# Fitting a helical minibinder to a DUF721 protein

An arginine stands at the very start of the first helix of the DUF721 domain-containing protein from Corticibacter populi, the target of this design. Beyond its long, charged side chain lies a helical surface rich in leucine and alanine, bordered by strands.

Target sequence: MRLEQIVQRSPLLAQLAQQAGQAARLLELVRPLLPVALRSTVQAGPVEGEQWCLIVPNSAAAAKLRHLSPDLLAHLQAHWQAQRAASAPGQDPASALPTLPRITQLRLRIGSAQGQPPVAGEQK

The binder is a 65-residue miniprotein with two helices.

Starting sequence: NSPEEKEEIERFFSQFMLFFLLVYEEEKDPEIRRKYMEAFKEFYEAFMEAMREMEEEEEEEEEEN

Structure prediction before any mutation:
Amino acid sequence: MRLEQIVQRSPLLAQLAQQAGQAARLLELVRPLLPVALRSTVQAGPVEGEQWCLIVPNSAAAAKLRHLSPDLLAHLQAHWQAQRAASAPGQDPASALPTLPRITQLRLRIGSAQGQPPVAGEQK
Amino acid sequence: NSPEEKEEIERFFSQFMLFFLLVYEEEKDPEIRRKYMEAFKEFYEAFMEAMREMEEEEEEEEEEN
């Protein structure tokens, strides 16, 4: 297949693929902390600075995720600190993995692939 | 073999499409939006070509048998 080659030829597509891969890795880090009902319905959105966007299907899911946010952020912070220690001088670069960004905030967005349409004015 | 390859291609396409829509929806600069659409059309054409190649392989096997 040529899909990966097409993506690599286009700077815009390569950037999107990198962002999508990064978001997927972040989601896999937090997925075990999620209740079963959320594990299949939460989608990973983009990282913007130190803020990571998560997409949820409805406001009830958003409320559950908001309640979990301190635990999710603590877990992400612990992984980020472990990453920094692994990147110290003297580490074997042959097994180096792309590093994940530091995440200090979660932004929850309702909608997209399966959600209810938001009521006018509710998103702002 | 072939089912696994098809699933991998479909999964890659679905994940890429989701991210494209999220980024495209928030982009307001018309020139950048146009470049995203041009790149996406190229990606979509590659996806359709991959699916078509799989169908051609199936047809060739059936005709030889």

All structures and effects on binding described here are computed, and however reasonable they seem, none has been measured. Each variant makes one or more replacements in the template, the best design so far, and is compared with it. Replacements are always in the binder.

## The nonpolar faces of the binder's helices

Variant 1 combines I9K, F16S and F19M in helix 1 with A46V in helix 2, and it scores below the template. Neither it nor the starting design can be placed reliably on the target, so no contacts explain the result. Lysine and serine make two nonpolar positions polar, which may remove surface useful for packing.

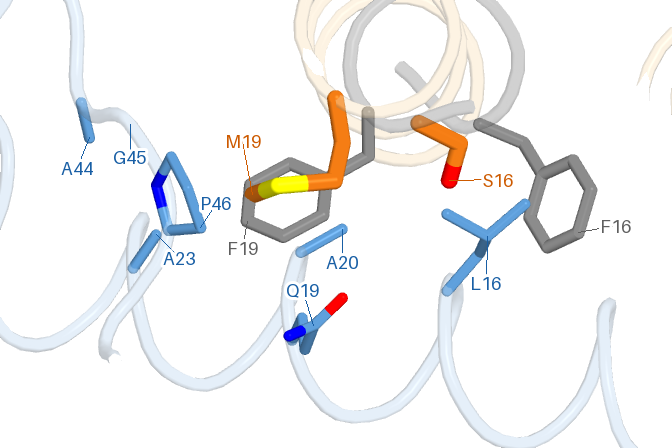
F19M and F16S are shown near target L16, Q19, A20 and P46, with old side chains in gray, new ones in orange and target residues in blue. These views use one predicted model apiece and draw its polar contacts as dashes; the discussion ignores those that don't recur across predictions.

Variant 2 makes the single replacement A39R in helix 2, which is predicted to impair binding. The binder's placement remains uncertain. Because the replacement stands alone, it suggests that a long, positively charged side chain suits this position less well than alanine.

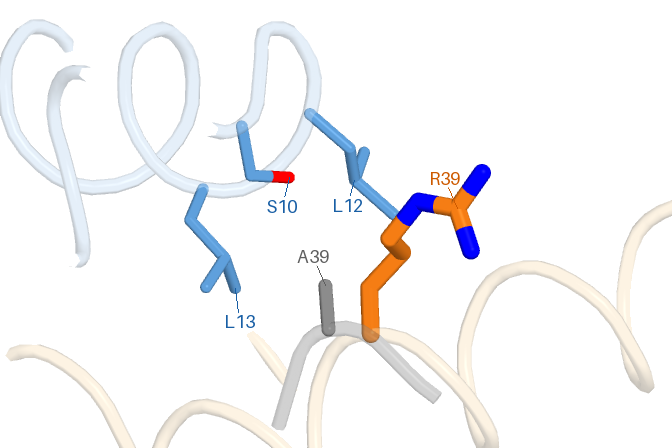
A39R is shown beside target S10, L12 and L13.

With F20V, V23I and E25T in helix 1 and F43Y in helix 2, variant 3 scores below the template. It removes an aromatic ring and a negative charge, lengthens a valine and adds a hydroxyl to another ring. Without a dependable model of the complex, these effects cannot be separated.

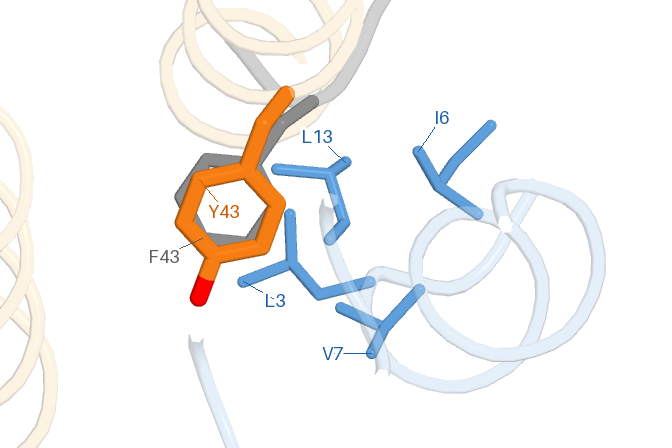
F43Y appears among target L3, I6, V7 and L13.

Variant 4 carries F19M and L22S in helix 1 and A39I and F43M in helix 2, a set predicted to impair binding. Flexible methionines succeed two rigid rings, position 22 becomes small and polar, and position 39 grows. No trustworthy contacts show which change matters.

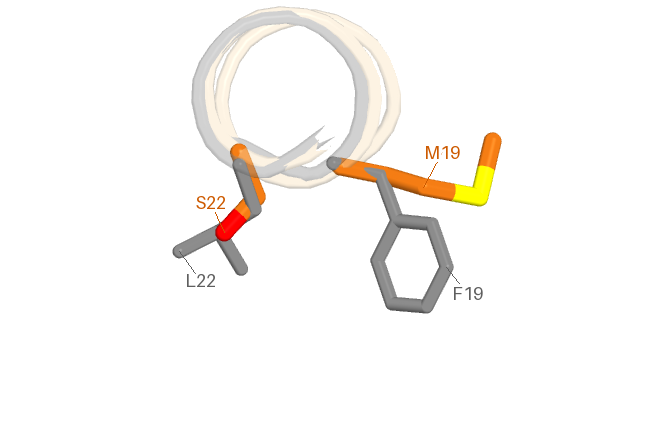
F19M and L22S are shown with the old binder laid onto the new pose, and no target residue is near enough to be drawn.

Variant 5 pairs F19Y with F43V and scores below the template. Tyrosine adds a hydroxyl that needs a partner if buried, while valine shortens the reach of position 43 and is less favorable in a helix. Either could contribute, though the binding geometry is unresolved.

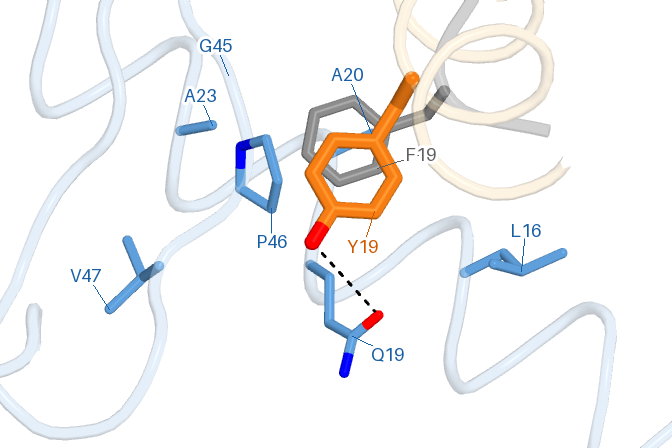
F19Y is shown near target L16, Q19, A20, G45 and P46.

In variant 6, F12N and Q15F in helix 1 join A39K and E42K in helix 2, and the prediction is impaired binding. An aromatic ring effectively moves one turn along helix 1, and helix 2 becomes more positive. The lysine at 39 recalls the arginine of variant 2, but there are no reliable contacts to confirm a shared cause.

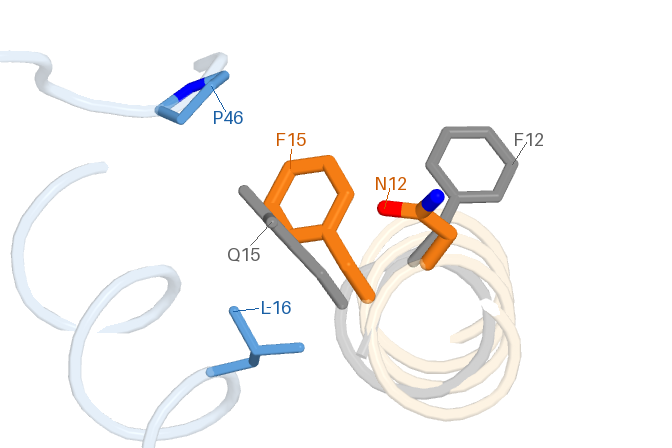
Q15F and F12N are shown with target L16 and P46, the old binder being laid onto the new pose.

Variant 7, containing F12M, V23I, A39P and F43L, scores below the template. Proline lacks the backbone amide hydrogen that a helix uses for hydrogen bonding, so it may distort helix 2. This is an inference from general chemistry, as the variant has no well-defined position on the target.

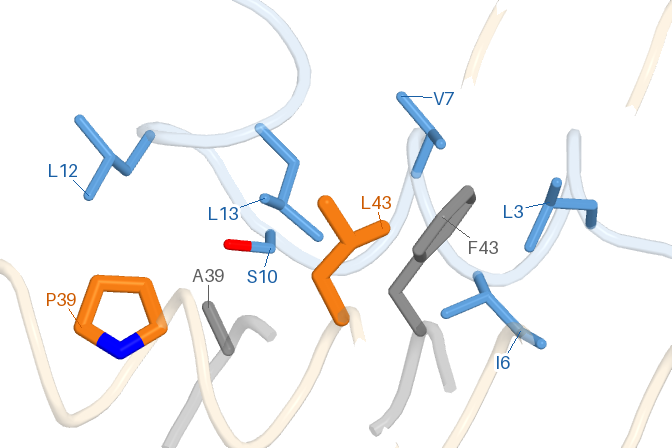
F43L and A39P appear with target L3, V7, L12 and L13.

Variant 8 places F12M, F16M, L18Y and E25D in helix 1 and scores about level with the template. The methionines keep their positions nonpolar and aspartate keeps the negative charge, which may be why little changes. The complex is still uncertain, and the replacements are not retained.

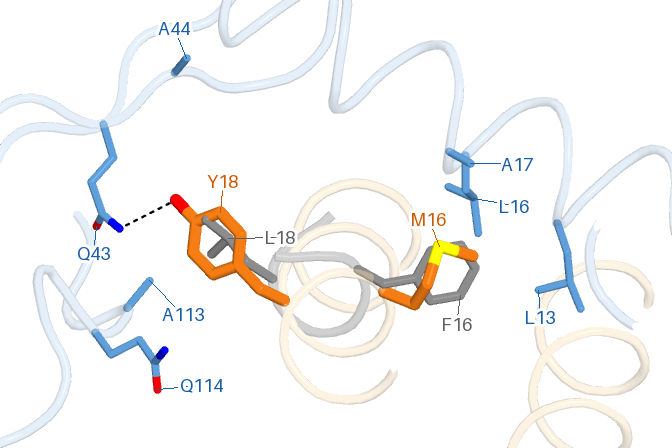
F16M and L18Y are shown near target L13, L16, A17 and Q43.

For variant 9, made of I9F, V23T and E26S in helix 1 and E49I in helix 2, predicted binding is essentially unchanged. Removing two acidic side chains and redistributing nonpolar bulk does not settle the binder in any one place. The starting design remains the template.

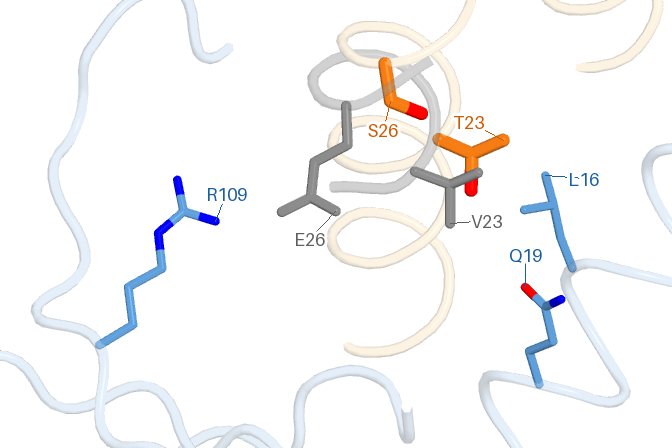
V23T and E26S are shown with target L16, Q19 and R109.

## The target's first helix

Variant 10 introduces A50D alone in helix 2 and scores above the template. With alanine here, the binder had no dependable placement. The aspartate now lies against target R2 and accepts hydrogen bonds from the backbone of target R2 and L3.

Backbone amides in the first turn of a helix lack partners within that helix, and a carboxylate can cap them while complementing the positive end of the helix dipole. Such capping is geometrically specific and plausibly fixes the binder's register. This variant becomes the template.

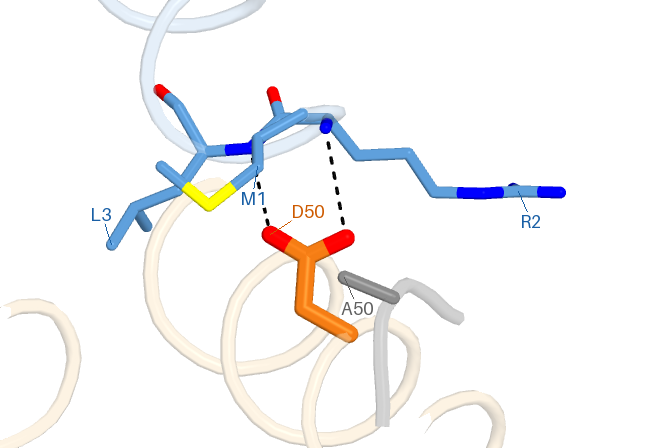
A50D is shown beside target M1, R2 and L3.

Variant 11 makes only F43L and scores about the same as the template. The phenylalanine touches target L3, V7 and L13; leucine still reaches L3 and L13 but loses V7. Binder E42 also loses its contact with target I6. A smaller nonpolar side chain apparently serves this patch adequately, but it offers no clear gain, and F43 stays.

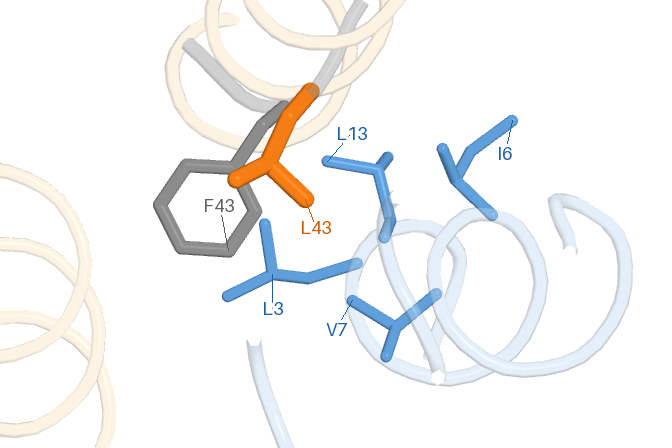
F43L appears among target L3, I6, V7 and L13.

## The central nonpolar surface and its edges

Variant 12 combines F19G, Y36M, E42V and D50Q and scores far below the template. In the template, binder F19 lies where a target helix meets a strand, against Q19, A20, G45 and P46. Binder Y36 rests on target L12 and L16, binder E42 meets target I6, and D50 supplies the cap.

The variant can no longer be placed with confidence. Glycine removes the side chain at 19, and glutamine is longer than aspartate and uncharged, so lost packing and lost capping are both plausible causes.

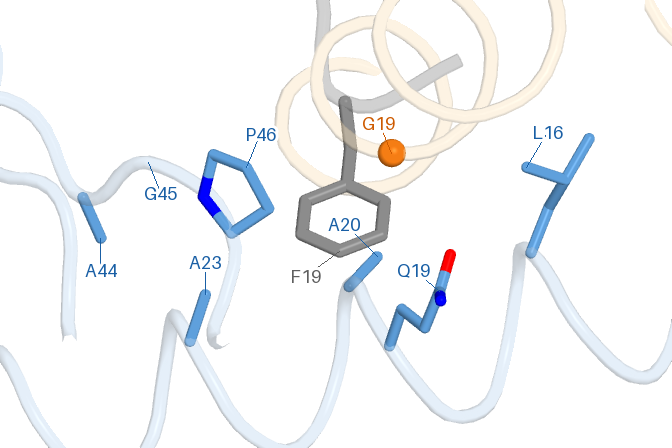
F19G is shown near target Q19, A20, G45 and P46.

F19W, L21I, A46I and D50E together form variant 13, which is predicted to impair binding severely. Binder L21 has no consistent target contact in the template, whereas F19 occupies the junction of helix and strand, and A46 sits against target R2 and L3 beside the cap. The variant has no defined binding geometry. Larger side chains at 19 and 46 may crowd the interface, and glutamate may carry its charge too far out to cap the helix, but none of these effects is isolated.

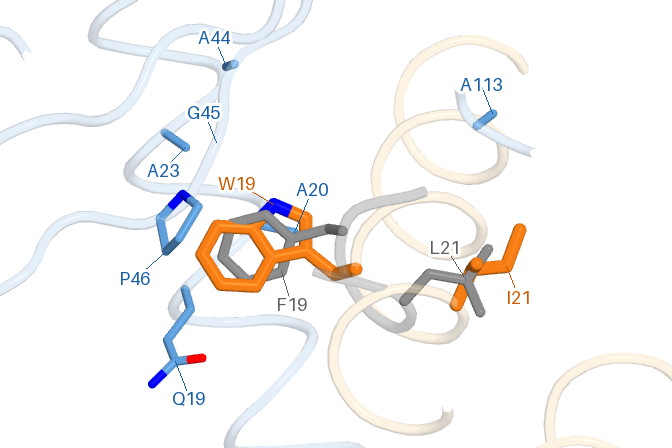
F19W and L21I are shown with target Q19, A20, A23, G45 and P46.

Variant 14, with F16M and F43K, scores far below the template. Binder F16 had covered target L13, L16 and A17, and F43 had met target L3, V7 and L13; no reliable contacts remain. Lysine is the likelier culprit, because it would put a charge on a nonpolar patch, and F16M was part of the neutral variant 8. That comparison used a different template, so it is only suggestive.

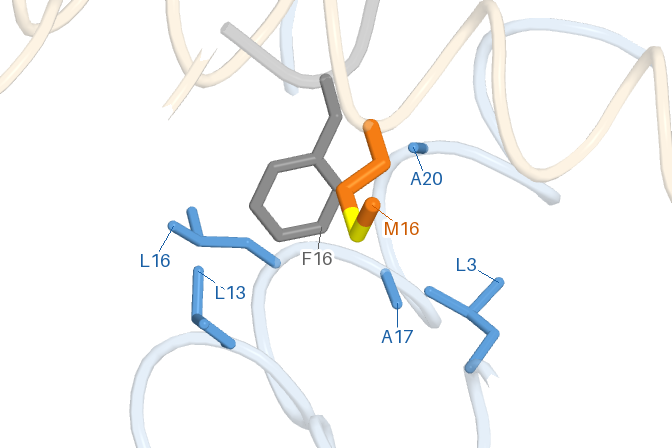
F16M appears beside target L13, L16 and A17.

Variant 15 brings together L18K, F19Y, E26P and A39G, and a large impairment of binding is predicted. In the template, L18 touches target Q43, F19 fills the junction, and A39 meets target L13. Binder E26 forms a salt bridge with target R109 but also lies near the like charge of target E48. The variant's placement is uncertain. Proline and glycine can each destabilize a helix, and the added polarity at 18 and 19 may also carry a cost.

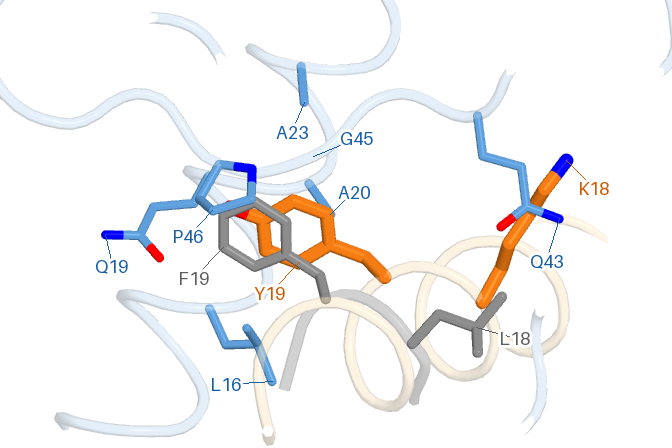
F19Y and L18K are shown near target Q19, A20, Q43 and P46.

The lone replacement A46V gives variant 16, which scores below the template. Alanine fits against target R2 and L3, one helical turn from binder D50, whereas valine leaves the complex poorly defined. There is probably little room for a branched side chain where the helices approach so closely. That reading agrees with variants 1 and 13, which also enlarge this position.

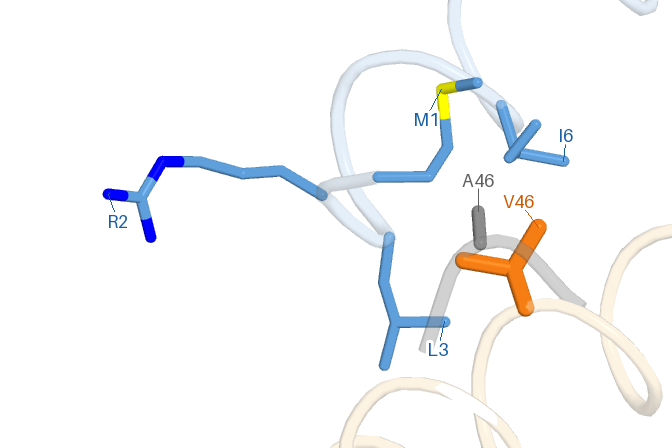
A46V is shown with target M1, R2, L3 and I6.

Variant 17 pairs F16V with A39I and scores far above the template. At 16, valine keeps the contact with target A17 but gives up those with L13 and L16. At 39, isoleucine meets target L13 as alanine did, with more nonpolar surface to offer.

Contacts also shift along helix 1. Binder F12 gains target A17, L18 gains target I55, and F19 gains target A23. Meanwhile, binder L22 leaves target I55, V23 leaves target L16, and E26 loses its salt bridge to target R109.

Less bulk on one helix and more on the other may let the binder seat differently. Neither replacement can take the credit alone, and A39I was also present in the lower-scoring variant 4. Both join A50D in the new template.

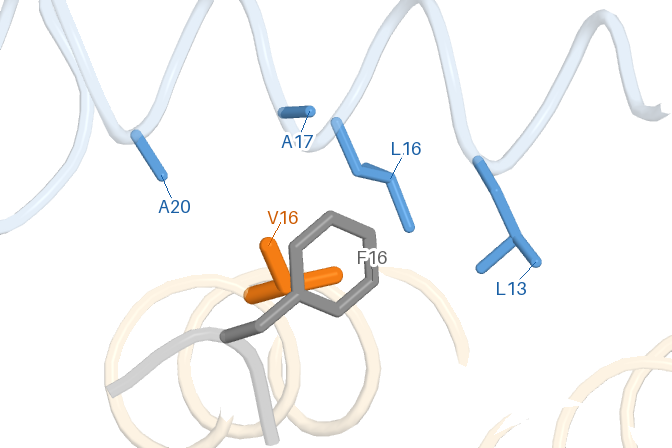
F16V appears with target L13, L16, A17 and A20.

## The target's strands

Variant 18 carries F19M, L22F and E26K in helix 1 and Y36N in helix 2, and it is predicted to improve binding greatly. Binder L22 touched only target P46, whereas phenylalanine extends across P46, C53, I55 and R109 on the target's strands. Binder E26 had no persistent contact in this template, and lysine now forms a salt bridge with target E48.

Methionine at 19 preserves the contacts with target L16, Q19, A20, G45 and P46, losing A23. Asparagine at 36 touches target L12, as tyrosine did. Elsewhere, binder V16 gains target L16, and binder L18 loses target Q43.

The broader packing at 22 and the complementary charge at 26 are the most evident explanations, although no variant separates them. F19M also occurs in variants 1 and 4, a reminder that a replacement cannot be judged from the outcome of its group. All four replacements are carried forward.

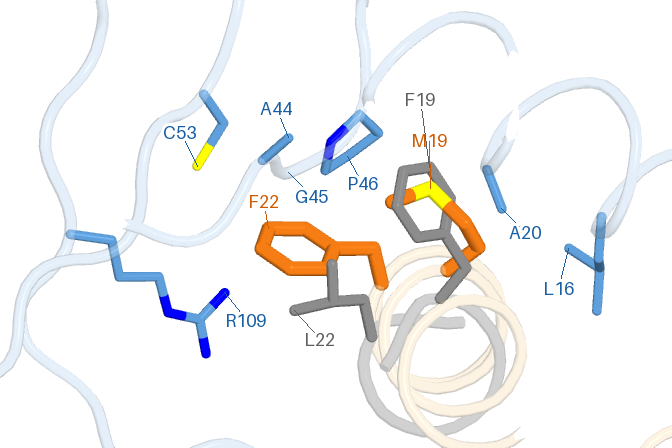
F19M and L22F are shown near target L16, A20, P46, C53 and R109.

## The assembled interface

Variant 18 is the best design overall. It differs from the start by F16V, F19M, L22F, E26K, Y36N, A39I and A50D, scores far above it, and has a confidently predicted interface.

Final sequence: NSPEEKEEIERFFSQVMLMFLFVYEKEKDPEIRRKNMEIFKEFYEAFMEDMREMEEEEEEEEEEN

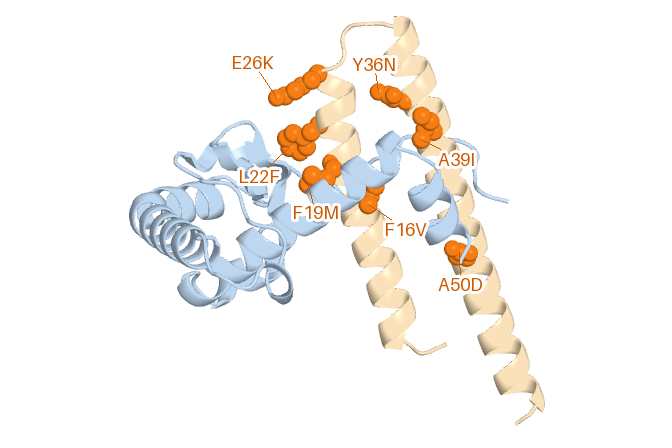
The whole final complex is shown with the target in pale blue, the binder in pale orange and the side chains that differ from the start as orange spheres.

At the start of the target's first helix, the predictions favor a short acidic side chain. Binder D50, the only improvement traced to a single replacement, caps the backbone of target R2 and L3. In the final model it also joins binder E49 and E53 in salt bridges to that arginine. Nearby, binder position 46 is best left as alanine.

Across the center, they favor nonpolar side chains of matched size. Phenylalanine or leucine at binder position 43 covers target L3 and L13, with binder F12 and F47 also meeting target L3. Valine at 16 and isoleucine at 39 are favored as a pair, and methionine or phenylalanine at 19 spans the junction of helix and strand. Over the strands, the favored combination is an aromatic ring at binder position 22, lysine at 26 facing target E48, and glutamate at 25 facing target R109.

The predictions argue most directly against arginine at binder position 39 and valine at 46. Less certainly, since the evidence comes from combined replacements, they disfavor a charge at 43, glycine or a larger aromatic side chain at 19, proline within either helix, and a longer substitute for the aspartate at 50.